# Designing an antibody Fv against Thermovirga acylphosphatase

Target, acylphosphatase from Thermovirga: MSQKAAHVRIIGHVQGVGFRWQAMLLARSLNIDGWIRNCQDGTVEAFIQGEKDAVTQMLQWLKIGPPRAKVEALEVSWCETGHEIKGFNIIG

Starting Fv, with heavy (HC) and light (LC) chains each numbered sequentially: VH: EVKLVESGPELKKPGETVKISCKASGFTFTDYDMNWVKQAPGKGLKWMGWIILDTGEPTYADDFKGRFAFSLETSASTAYLQINNLKNEDTATYFCARSNIYTGAFDYWGQGTTLTVSS VL: DIVMTQAPATLSVTPGDRVSLSCRASQSILRIVYWYQQKSHESPRLLLKYVNLLESGIPSRFSGSGSGSDFTLTINSVEPEDVGMYYCQNHLTKTFTFGGGTKLEIK

Predicted starting complex, target first:
Amino acid sequence: MSQKAAHVRIIGHVQGVGFRWQAMLLARSLNIDGWIRNCQDGTVEAFIQGEKDAVTQMLQWLKIGPPRAKVEALEVSWCETGHEIKGFNIIG
Amino acid sequence: EVKLVESGPELKKPGETVKISCKASGFTFTDYDMNWVKQAPGKGLKWMGWIILDTGEPTYADDFKGRFAFSLETSASTAYLQINNLKNEDTATYFCARSNIYTGAFDYWGQGTTLTVSS
Amino acid sequence: DIVMTQAPATLSVTPGDRVSLSCRASQSILRIVYWYQQKSHESPRLLLKYVNLLESGIPSRFSGSGSGSDFTLTINSVEPEDVGMYYCQNHLTKTFTFGGGTKLEIK
């Protein structure tokens, strides 16, 4: 059982485009735990934790975003697994 | 309740122009887009493109660049599909379908407008 | 553009059967596939989002599976009202391509 966890910062035209909601739906279908929020600087920030292949798929989608989005950069910081977050929620 | 009501059936000749309407009610446009979908007789669904209901900015699928135009009359909550220089292969049912930015799914559909183009 | 290929073209079944409808994308679309049902003389309706997320009001006998380029819609116990066309749709790219459809009919 291979678990991965990452903090992600998503840069571009990424707010007001349904990013957090579509991310939540994908994360739930992949059984990813974590959270996602809008940041004051116009970026989106997320924490994702789950099975290795699921986290990889989630990161691949985060580079694209929903149809209205324009993702310019994705900053990934890998971290230790074992966080006690259950489910995936929009927190801000 | 959400409703999309399209204009009635059209019978046209090649070379003419048609304008199909899709009147929306039961929701505000801010977080929604309108898609147009073609279904030729006995065939499957073919996505034509979309128009952002908040801004009126259209996007066309490659096969529908040129003779096709999407437009919006916000005061009437109505989206339009115009087809210029009609051809026999334009014979089809045309659906409007709403998508919300939260799921991207086409969650409500109009009843379809049947267009027949014949000499 | 991504081509979505559905099989079989027609599926004839008996009420109560467990059936599976195949959808294949020409390249990986991760899990960004939606499923629609279109009954005769009706507009399509949404069944599933993101492979396996059931739309509100859709019976739990409908389920989805798959990842990458191969996806399946399963109806666990077919009801007579399930007769119609079923379409998969790519939503990964910004051209929302539909599959050719599978017709489900009752013997």

All structures here are computed, so every effect on binding is a prediction rather than a measurement.

## Round 1

How would LC H91->F change the binder's engagement with the target?

Prediction: It strengthens engagement. In CDR-L3, LC H91 has no steady contact, whereas phenylalanine packs against target P67, and LC K94 gains packing and a backbone hydrogen bond at target I64. A nonpolar ring probably suits the proline better than polar histidine does. This becomes the baseline.

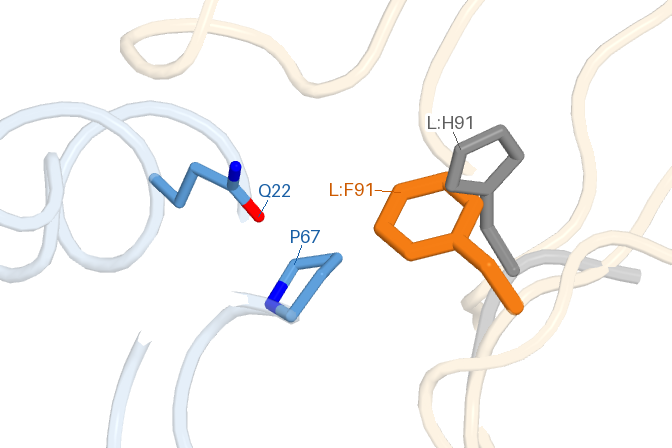
LC H91->F near target Q22 and P67, with the old side chain gray, the new one orange and target residues blue. Dashes in these pictures mark polar contacts in a single prediction; the discussion ignores those that don't recur across predictions.

## Round 2

Does HC I101->E / HC T103->K / LC F96->Y give better affinity than the baseline has?

Prediction: No, far poorer affinity, with no reliable pose. In the baseline's CDR-H3, HC I101 lies against target V17, G18 and R68, and HC T103 against target L25; LC F96 is beside target P67. Charges may fit these largely nonpolar contacts badly, but no substitution can be singled out. The baseline stays.

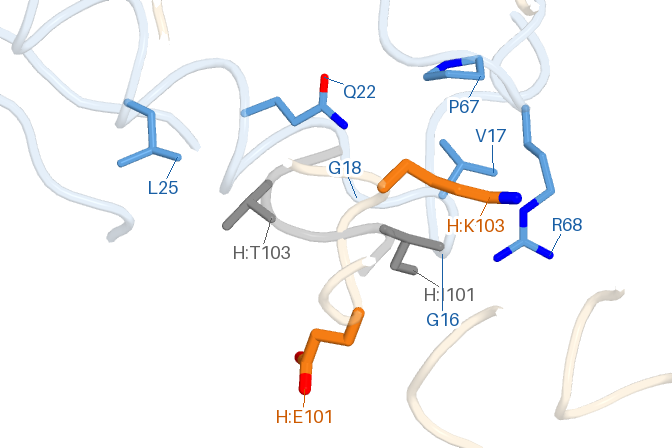
HC I101->E / HC T103->K with target V17, G18, L25 and R68.

## Round 3

Any binding penalty from LC R31->M / LC F91->H / LC K94->S?

Prediction: Yes, a large one, so the baseline holds. In CDR-L1, methionine keeps the packing of LC R31 on target L26 and L30 but loses its hydrogen bond to target S29. LC H91 only grazes target P67, undoing round 1. LC S94, probably too short, loses the lysine's packing and its bonds to the backbone of target I64 and A69.

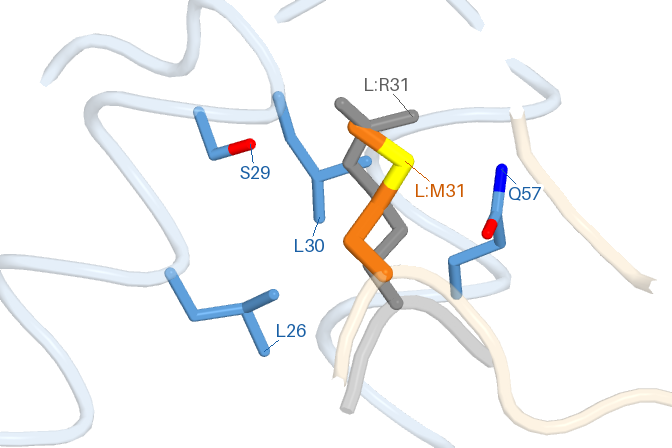
LC R31->M with target L26, S29 and L30.

## Round 4

Should HC D31->S / HC I101->Q / LC L30->W be considered a gain-of-binding variant?

Prediction: No, it loses much binding, and its placement is uncertain. HC D31, in CDR-H1, only skims target R68 in the baseline. The other substitutions put a polar amide at HC 101 and a bulky ring where LC L30 meets target Q60 and W61, and either could disturb the fit. None is kept.

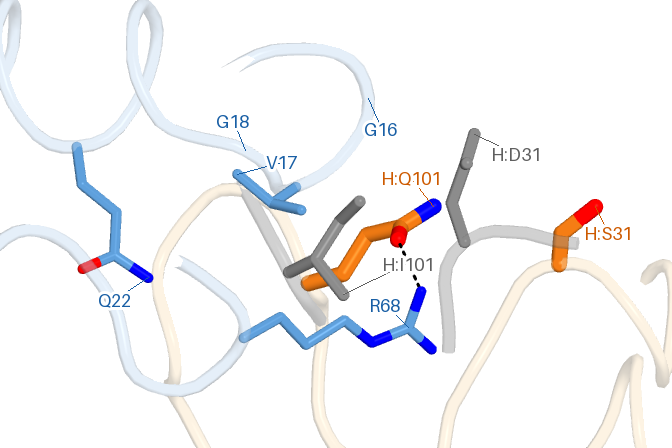
HC I101->Q / HC D31->S with target V17, G18 and R68.

## Round 5

What's the likely effect of HC I101->L / LC L30->Y / LC L92->Y?

Prediction: Likely a loss in binding, leaving the baseline in place. HC L101 and LC Y30 keep their predecessors' contacts, but LC Y92, in CDR-L3, gives up leucine's packing on target I64. That missing hydrophobic contact may outweigh new ones from HC I52 to target R68 and LC R31 to the target S29 backbone.

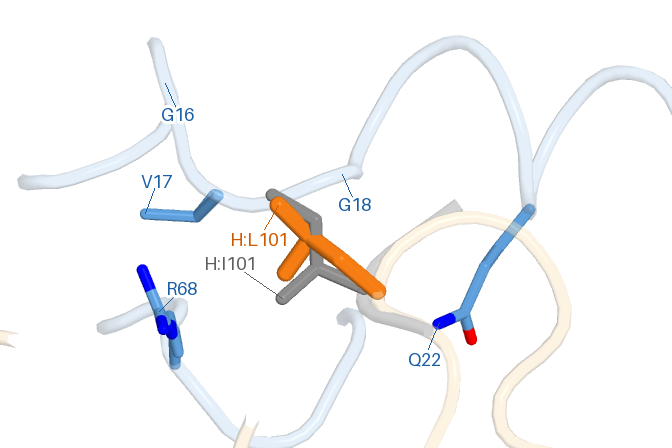
HC I101->L with target V17, G18, Q22 and R68.

## Round 6

A basic question, but what does HC Y32->F / HC G104->S / LC E55->D do to affinity?

Prediction: Raises it. In CDR-H3, HC G104 hardly reaches target Q22, while serine's small hydroxyl hydrogen-bonds to it and the residue also packs on target P67. HC F32 retains the backbone hydrogen bond to target R68, LC 55 has no steady contact either way, and HC I52 gains packing on target R68. Serine is the plausible contributor, though it is not tested alone. All three enter the baseline.

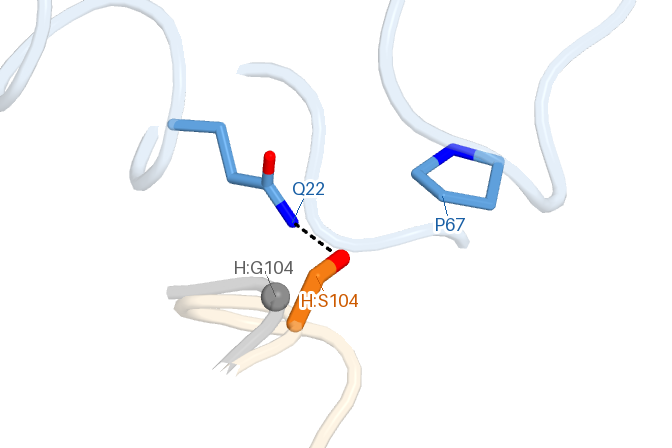
HC G104->S with target Q22 and P67.

## Round 7

How would HC D33->N / LC R31->K / LC L53->N change engagement?

Prediction: It stays about the same. The salt bridge from HC D33 to target R68 becomes a hydrogen bond, while HC D54 in CDR-H2 forms a salt bridge there, perhaps compensating. LC K31 loses arginine's hydrogen bonds to target S29, and LC N53 loses leucine's packing on target L25 and S29. The contacts do not explain why this costs so little. The baseline is retained.

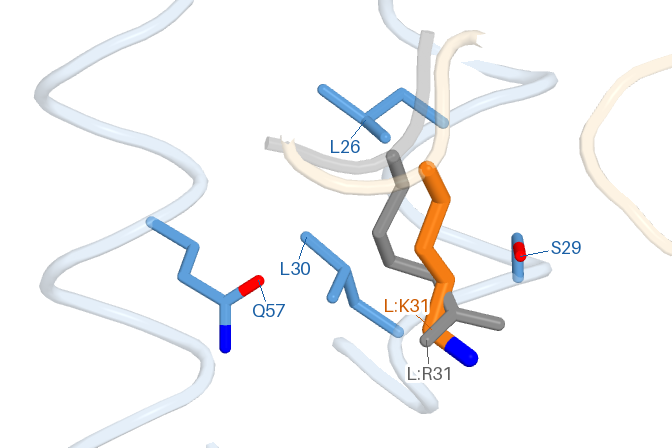
LC R31->K with target L26, S29 and L30.

## Round 8

Does HC Y102->L / HC T103->D / LC L92->Y improve on the baseline's affinity?

Prediction: No, affinity is much poorer. HC L102 still packs on target W21, but HC D103 largely leaves target L25, and HC I101 comes away from target V17 and G18. LC Y92 again loses target I64. A carboxylate beside a leucine may unsettle CDR-H3. The baseline stands.

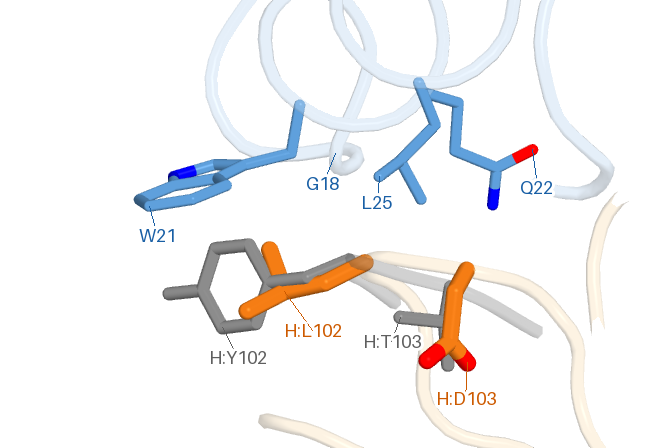
HC Y102->L / HC T103->D with target W21, Q22 and L25.

## Round 9

Is there a binding penalty from HC T103->Y / HC S104->N / LC F91->L?

Prediction: Yes, a heavy one. HC Y103 and HC N104 preserve the old contacts, but LC L91 only brushes target P67. Hydrogen bonds also vanish from HC F32 to target R68 and from LC Y50 to target Q22 and S29, suggesting that the larger CDR-H3 side chains may shift the fit. Nothing carries forward.

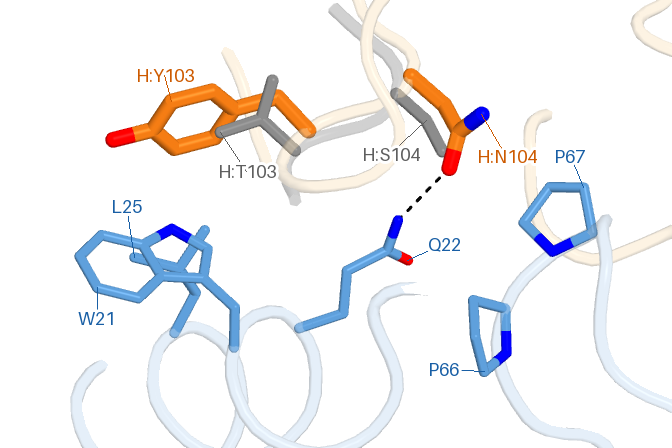
HC S104->N / HC T103->Y with target Q22, L25 and P67.

## Round 10

Is LC I32->R / LC Y50->N / LC F96->L a gain-of-binding variant?

Prediction: No, it loses binding by a wide margin. LC R32 stays against target W61 and adds a hydrogen bond to target Q22, while LC L96 loses a faint contact with target P67. In CDR-L2, LC Y50 packs on target L25 and L26 and bonds to target Q22 and S29; asparagine merely grazes that L25. Losing a ring that serves both polar and nonpolar partners is a likely cost. The baseline remains.

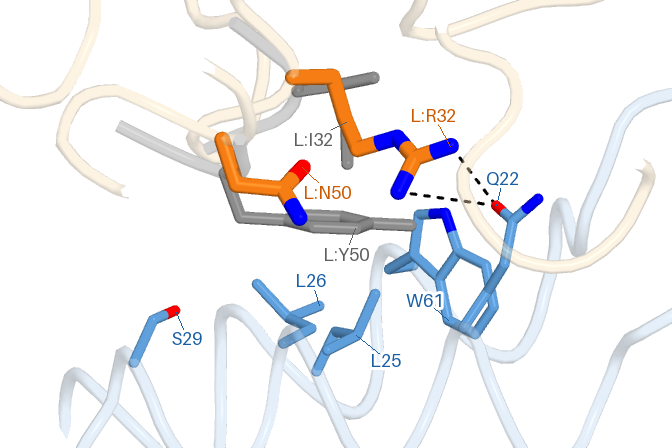
LC Y50->N / LC I32->R with target Q22, L25, L26 and W61.

## Round 11

What's the likely effect of HC D31->N / LC I32->V / LC V33->L?

Prediction: Likely a gain in binding, and this becomes the baseline. The substituted residues explain little: HC N31 skims target G16 and R68, LC V32 has less contact with target W61 than isoleucine had, and LC 33 still has no steady contact. The benefit may be indirect. Although HC I52 leaves target R68, HC D54 forms a salt bridge with it, LC N52 bonds to the target S29 backbone, and framework LC S67 bonds to target Q57.

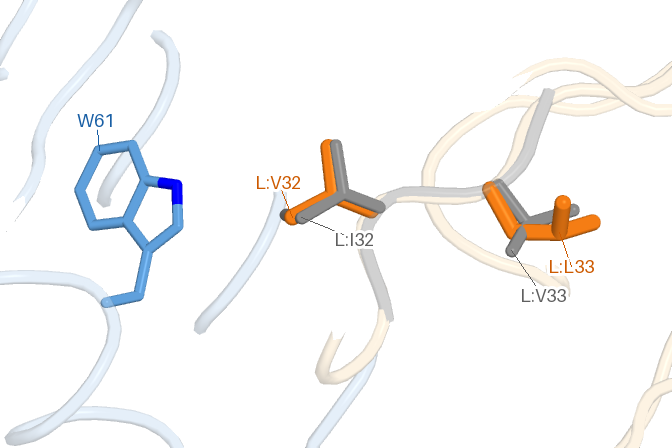
LC I32->V / LC V33->L with target W61.

## Round 12

Another basic question: what does HC S104->H / LC V32->R / LC L53->I do to affinity?

Prediction: Reduces it sharply, with no trustworthy pose. Histidine may crowd serine's spot by target Q22 and P67, arginine brings bulk and charge near target W61, and isoleucine reshapes the contact with target L25 and S29. Their effects cannot be separated, and the baseline is kept.

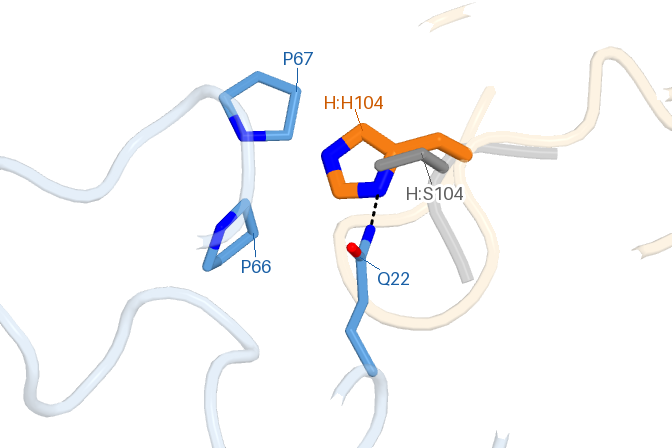
HC S104->H with target Q22 and P67.

## Round 13

How would HC I101->V change engagement?

Prediction: It leaves engagement essentially unchanged. Valine keeps the packing on target V17, G18 and R68 and the backbone hydrogen bond to target Q22, so isoleucine's extra carbon seems dispensable. The baseline keeps isoleucine.

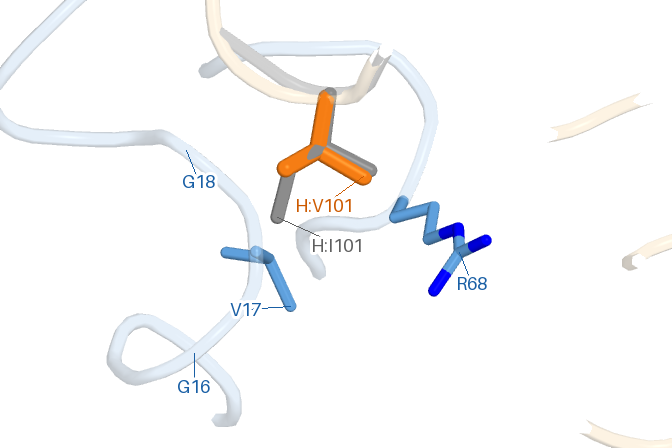
HC I101->V with target V17, G18 and R68.

## Round 14

Does HC Y102->D give better affinity than the baseline has?

Prediction: No, about equal affinity. Aspartate packs on target W21 as tyrosine does, so this contact apparently needs no aromatic ring. That tolerance hints that the loss in round 8 comes from its other substitutions. Tyrosine stays.

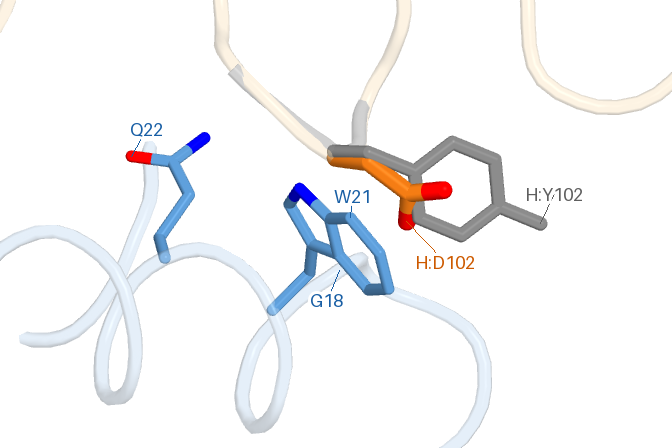
HC Y102->D with target G18, W21 and Q22.

## Round 15

Any binding penalty from HC I101->Y / LC V51->T / LC L92->W?

Prediction: Yes, a large penalty. HC Y101 adds hydrogen bonds to the backbone of target G16, V17 and G18, LC W92 still packs on target I64, and LC T51 loses a faint contact with target S29. However, HC F32 loses its bond to target R68, and LC K94 leaves target I64. The bigger rings may displace their neighbors. The baseline is unchanged.

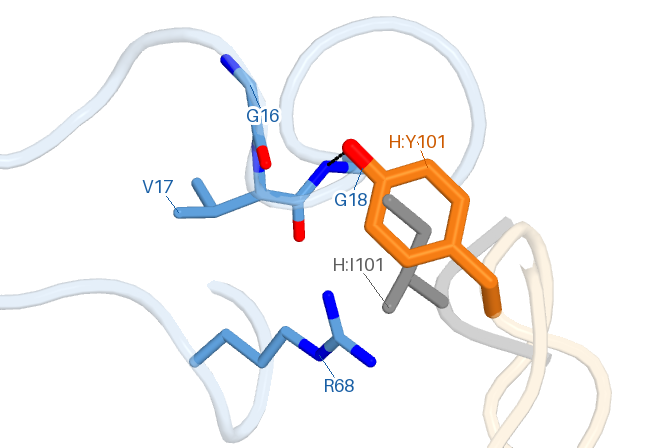
HC I101->Y with target G16, V17, G18 and R68.

## The resulting design

The best design comes from round 11 and carries HC D31->N / HC Y32->F / HC G104->S / LC I32->V / LC V33->L / LC E55->D / LC H91->F. It is predicted to bind far better than the start, with a confidently modeled interface.

Final sequence: VH: EVKLVESGPELKKPGETVKISCKASGFTFTNFDMNWVKQAPGKGLKWMGWIILDTGEPTYADDFKGRFAFSLETSASTAYLQINNLKNEDTATYFCARSNIYTSAFDYWGQGTTLTVSS VL: DIVMTQAPATLSVTPGDRVSLSCRASQSILRVLYWYQQKSHESPRLLLKYVNLLDSGIPSRFSGSGSGSDFTLTINSVEPEDVGMYYCQNFLTKTFTFGGGTKLEIK

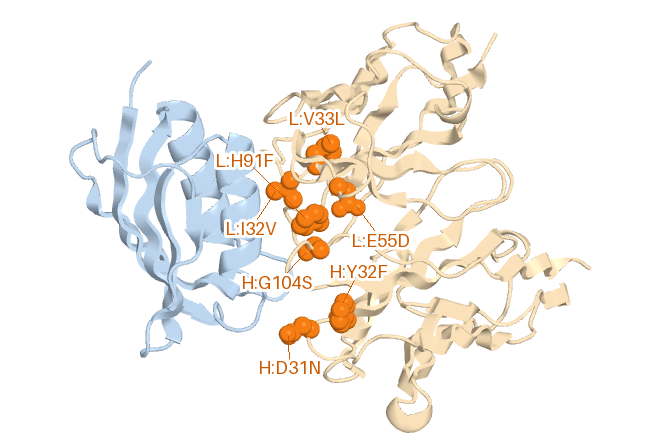
The final complex, with the target pale blue, the binder pale orange and side chains that differ from the start as orange spheres.

## What does this target want from a binder?

Around the target's P67–R68 loop, the predictions favor aromatic packing on the proline from LC F91 and HC W50, and acidic partners for the arginine at HC 33 and 54. Beside it, they favor the long reach of LC K94 to the backbone of target I64 and A69, with leucine at LC 92.

Along the target helix spanning W21 to L30, they favor a small hydrogen-bonding residue at HC 104, threonine at HC 103 and tyrosine at LC 50. LC R31, LC N52 and LC L53 also meet this helix, though the first and last of these can be replaced, together with HC D33, at little predicted cost. HC 101 suits a compact, branched hydrophobe, isoleucine or valine, while HC 102 tolerates even aspartate.

The predictions disfavor polar or bulky residues at HC 101, charge at HC 103, larger side chains at HC 104, arginine at LC 32 and big rings at LC 92. These warnings all come from combined substitutions, so individual blame remains uncertain.